Target, a bacterial pyruvate/ketoisovalerate oxidoreductase catalytic domain-containing protein: MKNKLKNKMKEVNNILIVGLGGQGVLLASDVISIAAFKSGYDIKKSEVHGMSQRGGSVTTHIRFGSKIYSPLIKRGEADFILTLKNSEIGRVKDFLSGDGKIISVPEGLLDKLENKKTLNIAMIGILSKYLNISIDIWEKVIKETVPLKFQQLNLEAFEIGREGEFFIG

Starting design, a 77-residue minibinder: MKIKKIVSEEPPFKVEYGDSIIEQEDNLVTITNLDTGEVEEELHVHDGFAPAEADDLDEAFDLFVQLAEEFLDYLEQ

Modelled complex:
Amino acid sequence: MKNKLKNKMKEVNNILIVGLGGQGVLLASDVISIAAFKSGYDIKKSEVHGMSQRGGSVTTHIRFGSKIYSPLIKRGEADFILTLKNSEIGRVKDFLSGDGKIISVPEGLLDKLENKKTLNIAMIGILSKYLNISIDIWEKVIKETVPLKFQQLNLEAFEIGREGEFFIG
Amino acid sequence: MKIKKIVSEEPPFKVEYGDSIIEQEDNLVTITNLDTGEVEEELHVHDGFAPAEADDLDEAFDLFVQLAEEFLDYLEQ
Repeated sequence: MKNKLKNKMKEVNNILIVGLGGQGVLLASDVISIAAFKSGYDIKKSEVHGMSQRGGSVTTHIRFGSKIYSPLIKRGEADFILTLKNSEIGRVKDFLSGDGKIISVPEGLLDKLENKKTLNIAMIGILSKYLNISIDIWEKVIKETVPLKFQQLNLEAFEIGREGEFFIG
Repeated sequence: MKIKKIVSEEPPFKVEYGDSIIEQEDNLVTITNLDTGEVEEELHVHDGFAPAEADDLDEAFDLFVQLAEEFLDYLEQ
């Protein structure tokens, strides 16, 4: 509750999403970006793909607020780091602001999902508690961005993440 | 800033940074190692940062320089 109030007072929200290819990092960034847009925010986003030996790492930058001038989050300025693969946090931890939060995949979350491929949407469910975007907008955007045959699975995953009592740091 | 040399002020825009080329074509900014010829990093931008969205070429190049400097800062420690 207190963290939600602090974020509602910010003019800009900086969200960094990290994961591996195939985990739906780009879909997650699209859902958040469209939800912010439909809520009346200015939004900029970008994706960085490294060609290192680790291959497959994907990092997305999402910034929204009243006016956004750059598509990249500066080091020390991320309000949230959302990870779909907890081992990837080390690459980006220095982006976290002093008041920022890391939203890691909680223990037991995957076991609650009917389809583990909905992890990205479940993690958005957790994040959604801290953003000034209505639940109706989240649900509408999820329905519009995921394949029709997976809409119900993803709406349930979102609810599991949003209603869960997960510790965040 | 660490950009040492402007290579192209027309699309695709290009600047040199150390032993790399930073290039923008449309929504894609790449860093290519000059010694190997390999693309090392890619930045995909959206929402008004493509050269075609600027009113004139000088403005488009200024946006590219801004993006290149920010991308370099993102990559550096």

The site on the target comprised a strand running from Lys44 to Gly50, the nearby strand residues Ser57, Thr59 and His61, the loop residues Met51, Tyr69 to Leu72 and Arg75, and the helical residues Val92 and Phe95. The binder's fourth strand paired with the target's strand, as its Glu40, Glu42 and His44 made backbone hydrogen bonds to target Met51, His49 and Glu47, respectively. The binder's helix lay against target Val48 and the loop around Pro71. All structures and binding effects described here were computed, not measured, and may be mistaken.

In trial 1, Glu40Gly, Glu41Arg and Phe49Val together were predicted to bind worse than the starting design, which remained the current lead. The variant could not be placed reliably on the target. Binder Glu40 had been part of the strand pairing, Glu41 had only grazed the target, and the loop residue Phe49 had rested against target Lys44, Ser70 and Pro71. Glycine may have loosened the strand, and valine offers less surface than an aromatic ring.

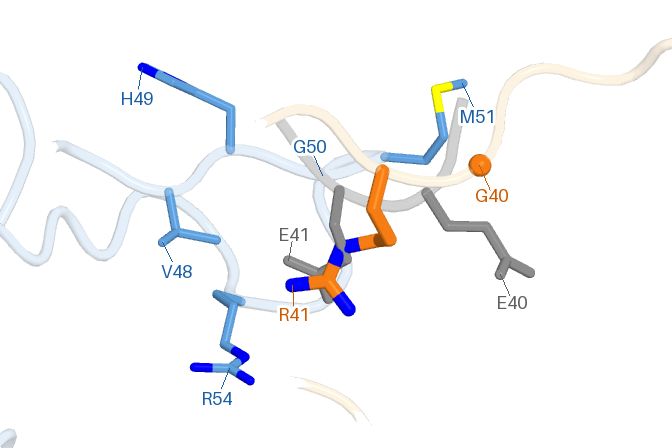
Glu41Arg and Glu40Gly beside target Val48 to Met51 and Arg54, with old side chains in gray, new ones in orange and target residues in blue. Here and below, any dashes link polar atoms that lie close in one sampled model; the text counts only contacts that most of the models share.

Trial 2 combined Glu42Leu with Leu43Ser and was expected to reduce affinity. In the current lead, Glu42 lay along target Met51 and Leu43 touched target Leu72. No dependable binding mode emerged for the variant, perhaps because a small, polar serine could not replace the leucine-to-leucine contact.

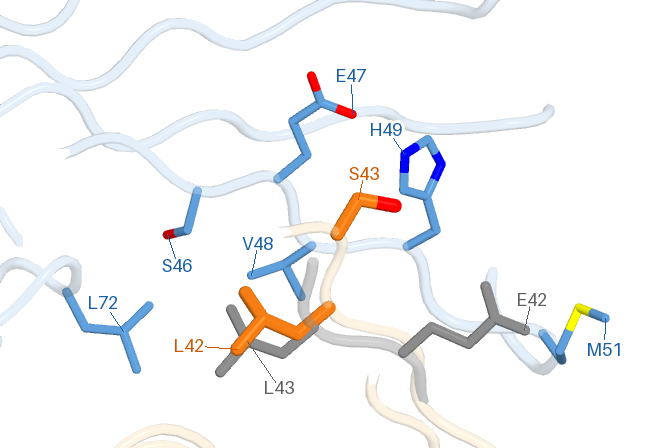
Glu42Leu and Leu43Ser near target His49, Met51 and Leu72.

Glu70Gln and Phe71Val, introduced into the binder's helix in trial 3, were computed to be unfavorable. The original glutamate hydrogen-bonded to target Ser70, and the phenylalanine covered target Val48. Glutamine is an uncharged, generally weaker acceptor and valine has a shorter reach, so either could have contributed, although the variant's position was too uncertain to tell.

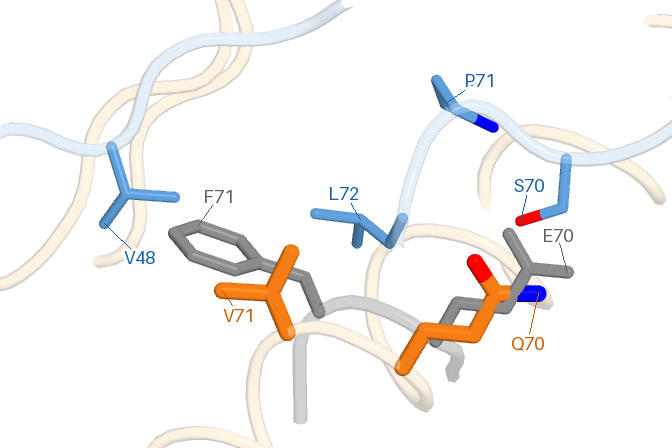
Glu70Gln and Phe71Val, overlaid on the earlier design's pose, with target Val48, Ser70, Pro71 and Leu72.

The trial 4 variant, with Leu43Tyr, Gln66Asn and Phe71Leu, was predicted to bind far worse. It had no well-defined placement. The mutations reshaped the nonpolar side chains facing target Leu72 and Val48 and shortened the helix residue that had hydrogen-bonded to the backbone of target Tyr69.

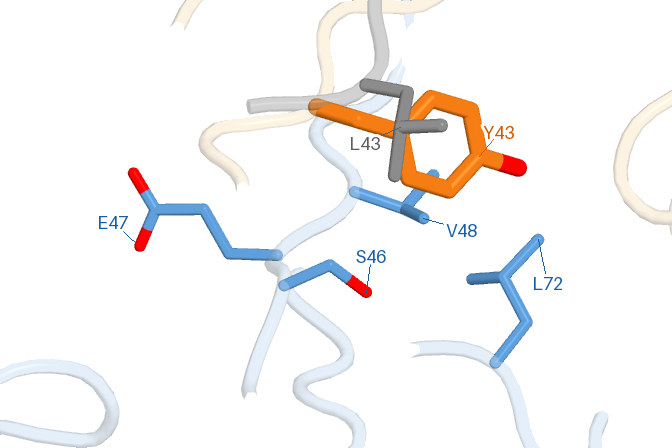
Leu43Tyr near target Ser46, Glu47, Val48 and Leu72.

For Glu40Tyr with Glu70Asp in trial 5, the prediction was worse binding. Aspartate kept the charge of the helix residue that bonded to target Ser70 but shortened its reach, while tyrosine added bulk to the pairing strand. Without a trustworthy model of the complex, the cause remained open.

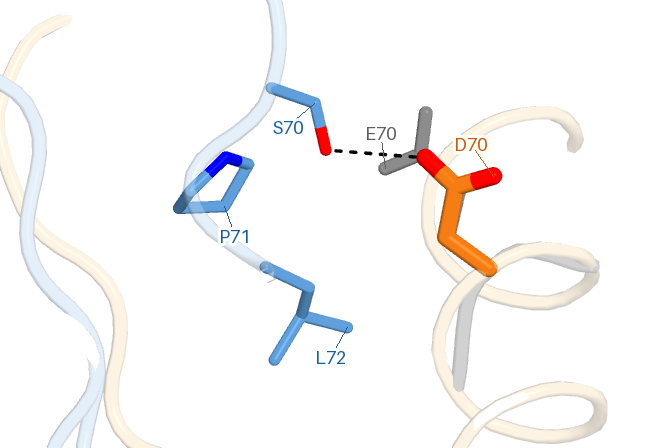
Glu70Asp beside target Ser70, Pro71 and Leu72.

Trial 6 introduced Glu42Val and Leu43Asn, which were expected to reduce affinity sharply. The binder again found no reliable orientation. Valine generally suits a strand, whereas asparagine suits one poorly and put a polar amide where leucine had met target Leu72, making it the more plausible liability.

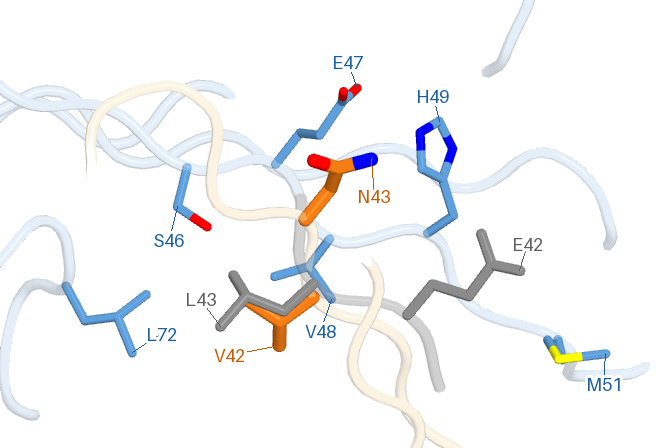
Glu42Val and Leu43Asn near target His49, Met51 and Leu72.

In trial 7, His44Thr, Glu70Tyr and Gln77Asp were computed to be unfavorable as a set. Binder His44 had lain against target Glu47, Glu70 had bonded to target Ser70, and the terminal Gln77 had touched target Arg75. An aspartate near that arginine might seem complementary, but the variant could not be positioned well enough to show any such pairing.

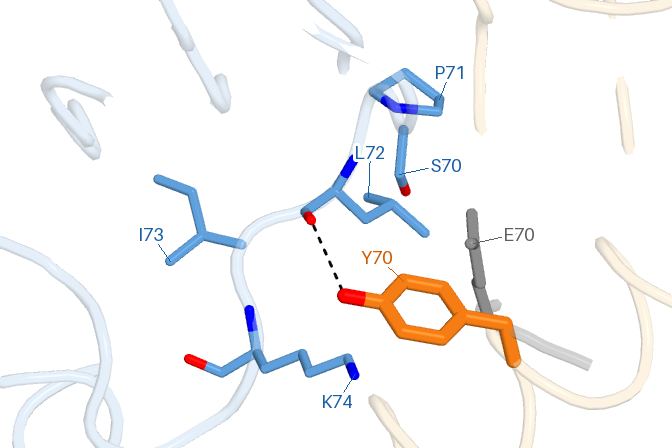
Glu70Tyr beside the target loop from Ser70 to Lys74.

Glu41Arg and Asp73Asn made up trial 8 and were predicted to bind worse. Both original residues had only brushed the target, strand residue Glu41 near target Val48 to Met51 and helix residue Asp73 near target Arg75. These faint contacts did not explain the result, and the variant's placement was uncertain. Making the binder less negative near a target arginine may have played a part.

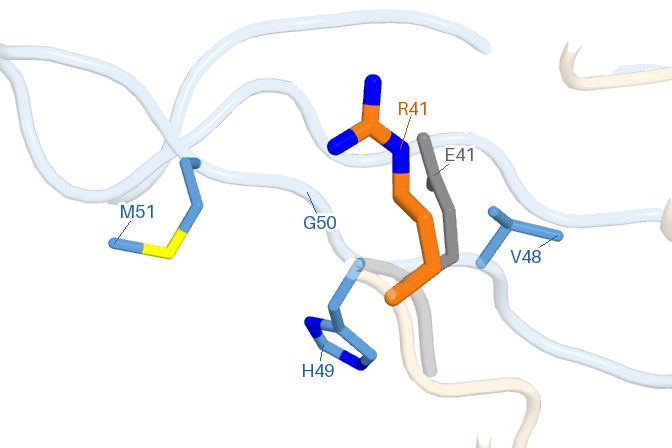
Glu41Arg near target Val48, His49, Gly50 and Met51.

Trial 9 paired Glu41Trp with Tyr74Phe and was expected to enhance affinity, so this variant became the current lead. Where the glutamate had scarcely made contact, Trp41 lay against target Val48, His49, Gly50 and Arg54. A broad indole ring plausibly suited this stretch, where glycine leaves the backbone exposed. On the helix, Phe74 kept the tyrosine's contacts with target Val48, His61 and Phe95 and added Thr59 and Val92, suggesting that a ring without a hydroxyl settled more readily into this largely nonpolar pocket. Its backbone bond to target Arg75 was absent in this model.

The binder's loop also shifted. Its Val45 reached target Pro71 and its His46 formed a backbone bond with target Lys45, while its Asp47 and Phe49 lost their hold on target Lys44, and Asp47 its bond to Lys45. The share of each mutation in the gain was not established.

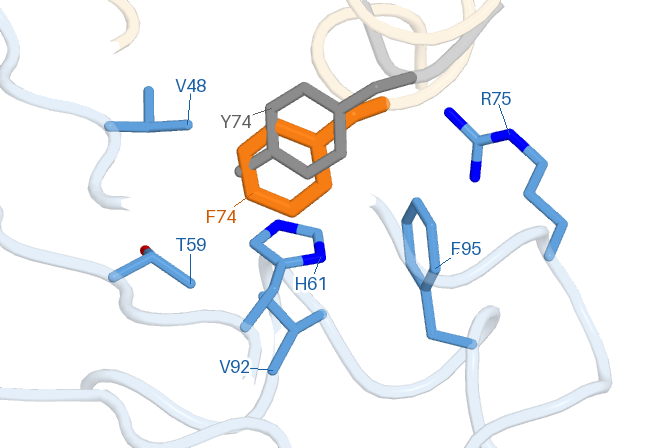
Tyr74Phe among target Val48, Thr59, His61, Arg75, Val92 and Phe95.

Glu38Asp, Leu43Ala and Leu67Ala were applied to the new lead in trial 10 and were computed to be strongly unfavorable. Binder Glu38, in a loop, had hardly reached target Ser52, but Leu43 and the helix residue Leu67 had together covered target Pro71 and Leu72. Trimming both to alanine probably removed much of that nonpolar contact, though no credible bound structure was obtained.

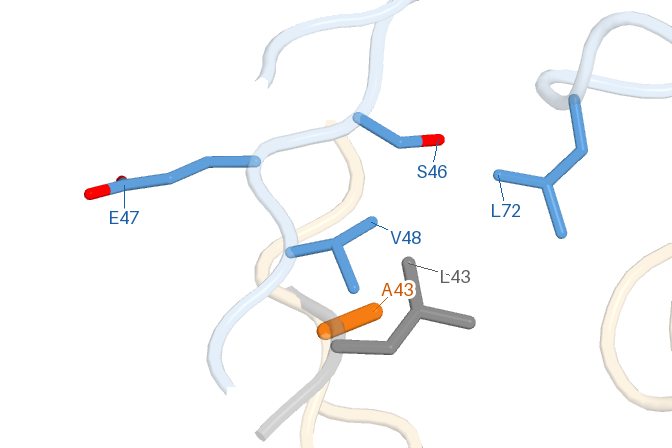
Leu43Ala near target Ser46, Glu47, Val48 and Leu72.

With Leu43Phe and Glu70Ala, the trial 11 variant was predicted to bind much worse. Both original side chains touched target Leu72 in the current lead, and the variant's placement was unresolved. Alanine could not offer a side-chain hydrogen bond to target Ser70. Phenylalanine preserved hydrophobicity but may have been the wrong shape for the space that leucine filled.

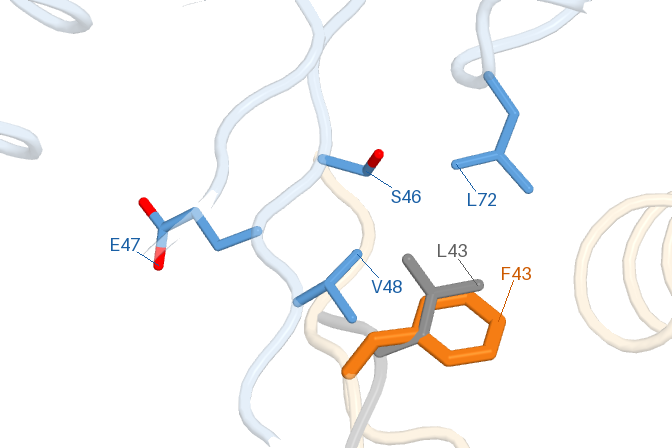
Leu43Phe near target Ser46, Glu47, Val48 and Leu72.

In trial 12, Val15Ala, Ile21Leu and Ala54Ile were expected to enhance affinity greatly, and all were carried into the current lead. These positions, in the binder's first strand, second strand and a loop, made no persistent contact with the target before or after. Binder Phe49 regained target Lys44, while Val45 left target Pro71 and His46 lost its backbone bond to target Lys45. Such small shifts did not account for the gain, which may have come from altered packing within the binder.

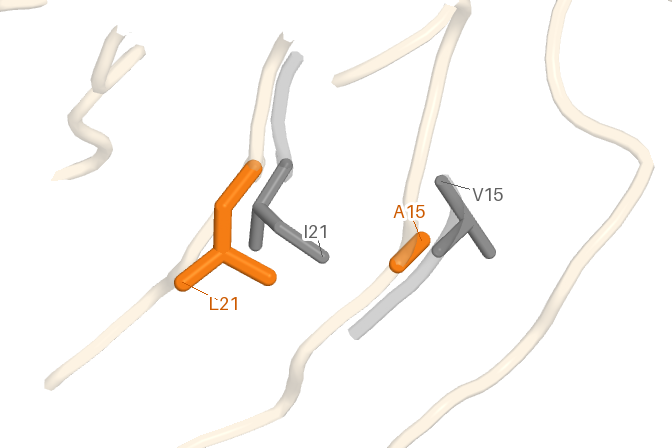
Val15Ala and Ile21Leu, with no target residue close enough to be drawn.

Trial 13 changed the pairing strand through Glu40Trp, Glu42Arg and His44Asn, a combination computed to be highly unfavorable. The backbone hydrogen bonds survived, binder Trp40 reached target Arg54, and binder Val45 touched target Pro71. Asn44, however, lacked the histidine's side-chain contact with target Glu47. That loss, or the removal of negative charge near target Arg54, may have outweighed the added contacts.

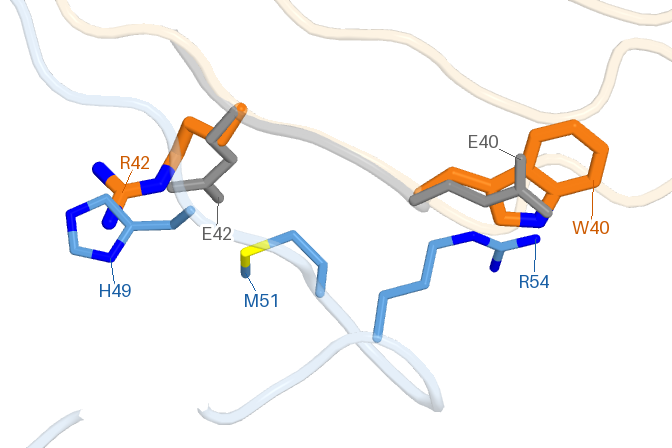
Glu42Arg and Glu40Trp beside target His49, Met51 and Arg54.

Val39Thr and Phe71Lys, in trial 14, were predicted to bind far worse. The variant had no reliable docking position. Binder Val39, in a loop, had only skimmed target Met51, so the likelier cause was the charged lysine replacing the ring that covered target Val48.

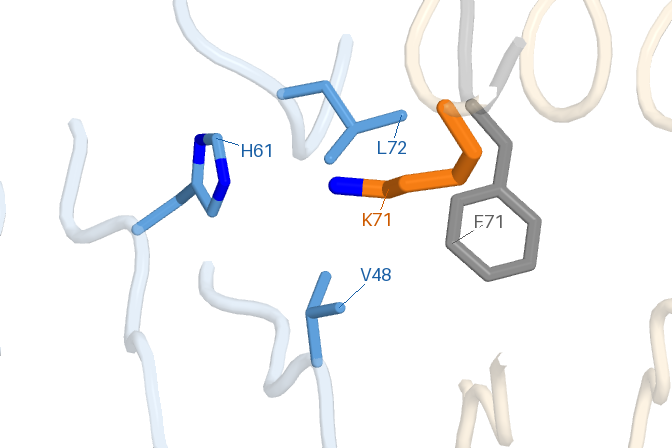
Phe71Lys, overlaid on the earlier design's pose, with target Val48, His61 and Leu72.

Reduced affinity was expected for Asp47Tyr with Glu70Asp in trial 15. Binder Tyr47 spread over target Ile43, Lys44 and Lys45, where the aspartate had just grazed Lys44, and Asp70 kept the contacts with target Ser70 and Leu72. Binder Val45 and His46 regained their links to target Pro71 and Lys45, but His44 lost its side-chain contact with target Glu47. The contacts gave no clear explanation, although removing an acid beside target lysines could have been costly.

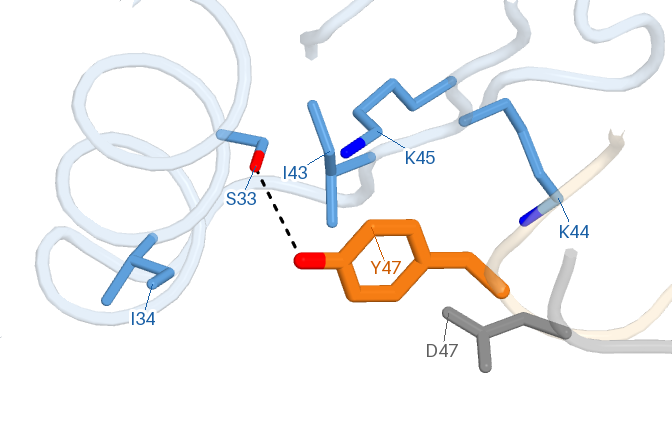
Asp47Tyr near target Ile43, Lys44 and Lys45.

Trial 16 placed His46Lys and Phe49Trp in the binder's loop and was computed to be unfavorable. The histidine's hydrogen bonds to target Lys45 and Glu47 gave way to a backbone bond with Lys45 alone. Trp49 retained target Pro71 but lost Lys44 and Ser70, suggesting that the larger ring fitted less well. Binder His44 also slipped off the side chain of target Glu47, and new contacts from binder Val45 and Leu67 to target Pro71 and Leu72 evidently did not compensate.

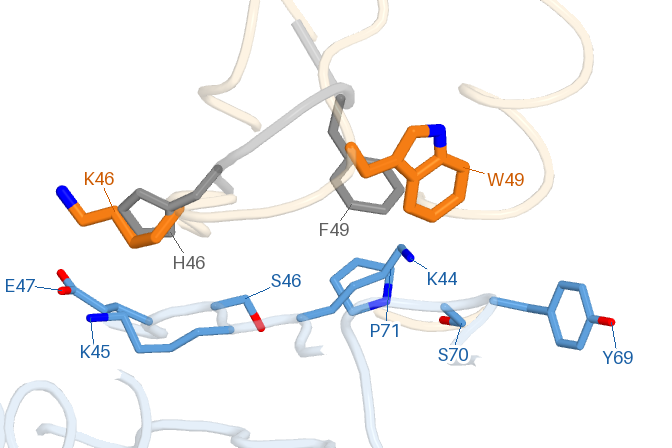
Phe49Trp and His46Lys near target Lys44, Lys45, Glu47, Ser70 and Pro71.

In trial 17, Val39Leu, Leu67Phe and Glu76Asp were predicted to bind much worse. Binder Leu39 made fuller contact with target Met51, Phe67 still touched target Pro71, and Asp76 kept its backbone bond to target Arg75. Elsewhere, binder Val45 and His46 gained links to target Pro71 and Lys45, but both His44 and His46 stopped resting against target Glu47. The bulkier residues may have displaced the binder, though the local contacts did not explain so large an effect.

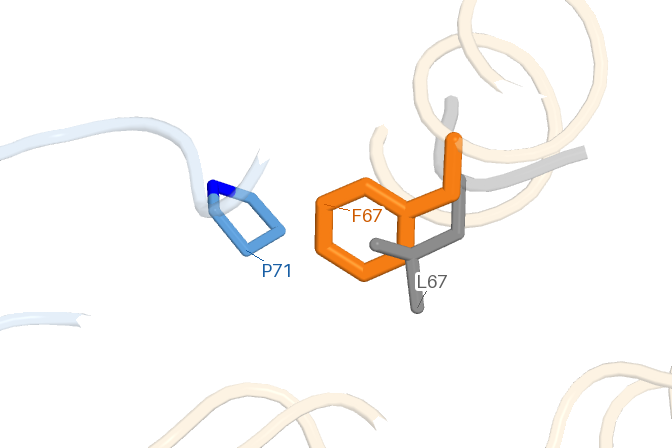
Leu67Phe beside target Pro71.

Glu70Arg and Phe74Tyr, in trial 18, were expected to reduce affinity markedly. Binder Arg70 still bonded to target Ser70 and added a bond to the backbone of target Leu72, but it brought a positive charge close to target Lys74. The restored binder Tyr74 hydrogen-bonded to target Thr59 and lost contact with target Val92. Charge repulsion and a polar hydroxyl in the pocket were both plausible costs.

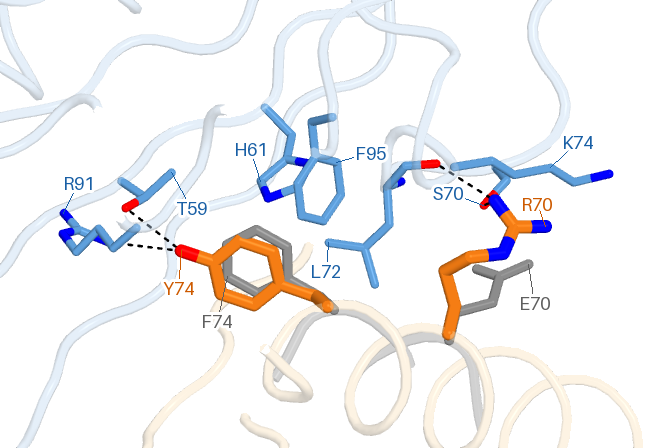
Phe74Tyr and Glu70Arg with target Thr59, His61, Ser70, Leu72, Lys74 and Phe95.

The best design overall came from trial 12 and carried Val15Ala, Ile21Leu, Glu41Trp, Ala54Ile and Tyr74Phe. It was predicted to bind far better than the starting design, with a confidently modelled interface.

Final design: MKIKKIVSEEPPFKAEYGDSLIEQEDNLVTITNLDTGEVEWELHVHDGFAPAEIDDLDEAFDLFVQLAEEFLDFLEQ

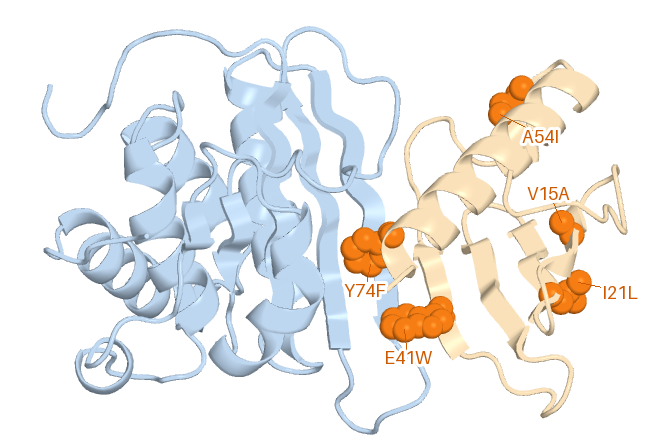
The final complex, with the target in pale blue, the binder in pale orange and the side chains that differ from the start as orange spheres.

Since every trial combined mutations, preferences at single positions remained inferences. The predictions favored a binder strand paired with target Glu47 to Met51, carrying tryptophan at position 41 over target Val48 to Gly50 and leucine at 43 against target Leu72. They also favored binder histidines at 44 and 46 beside target Glu47, and phenylalanine at 49 by target Pro71. On the binder's helix, they favored Leu67 against target Pro71, Glu70 bonded to target Ser70, Phe71 over target Val48, and Phe74 in the pocket reaching target Val92 and Phe95, with the nearby backbone bonded to target Arg75. Away from the interface, binder Ala15, Leu21 and Ile54 were favored as a group.

Variants fared worse in the predictions when they made binder position 43 smaller, polar or aromatic, removed the ring at 71, resized the side chain at 49 or 67, put arginine at 41, or replaced Glu70, including with a positive charge near target Lys74. Added bulk or extra hydrogen bonds did not ensure better predicted binding, and the favored design kept its strand pairing supported by closely fitted nonpolar side chains.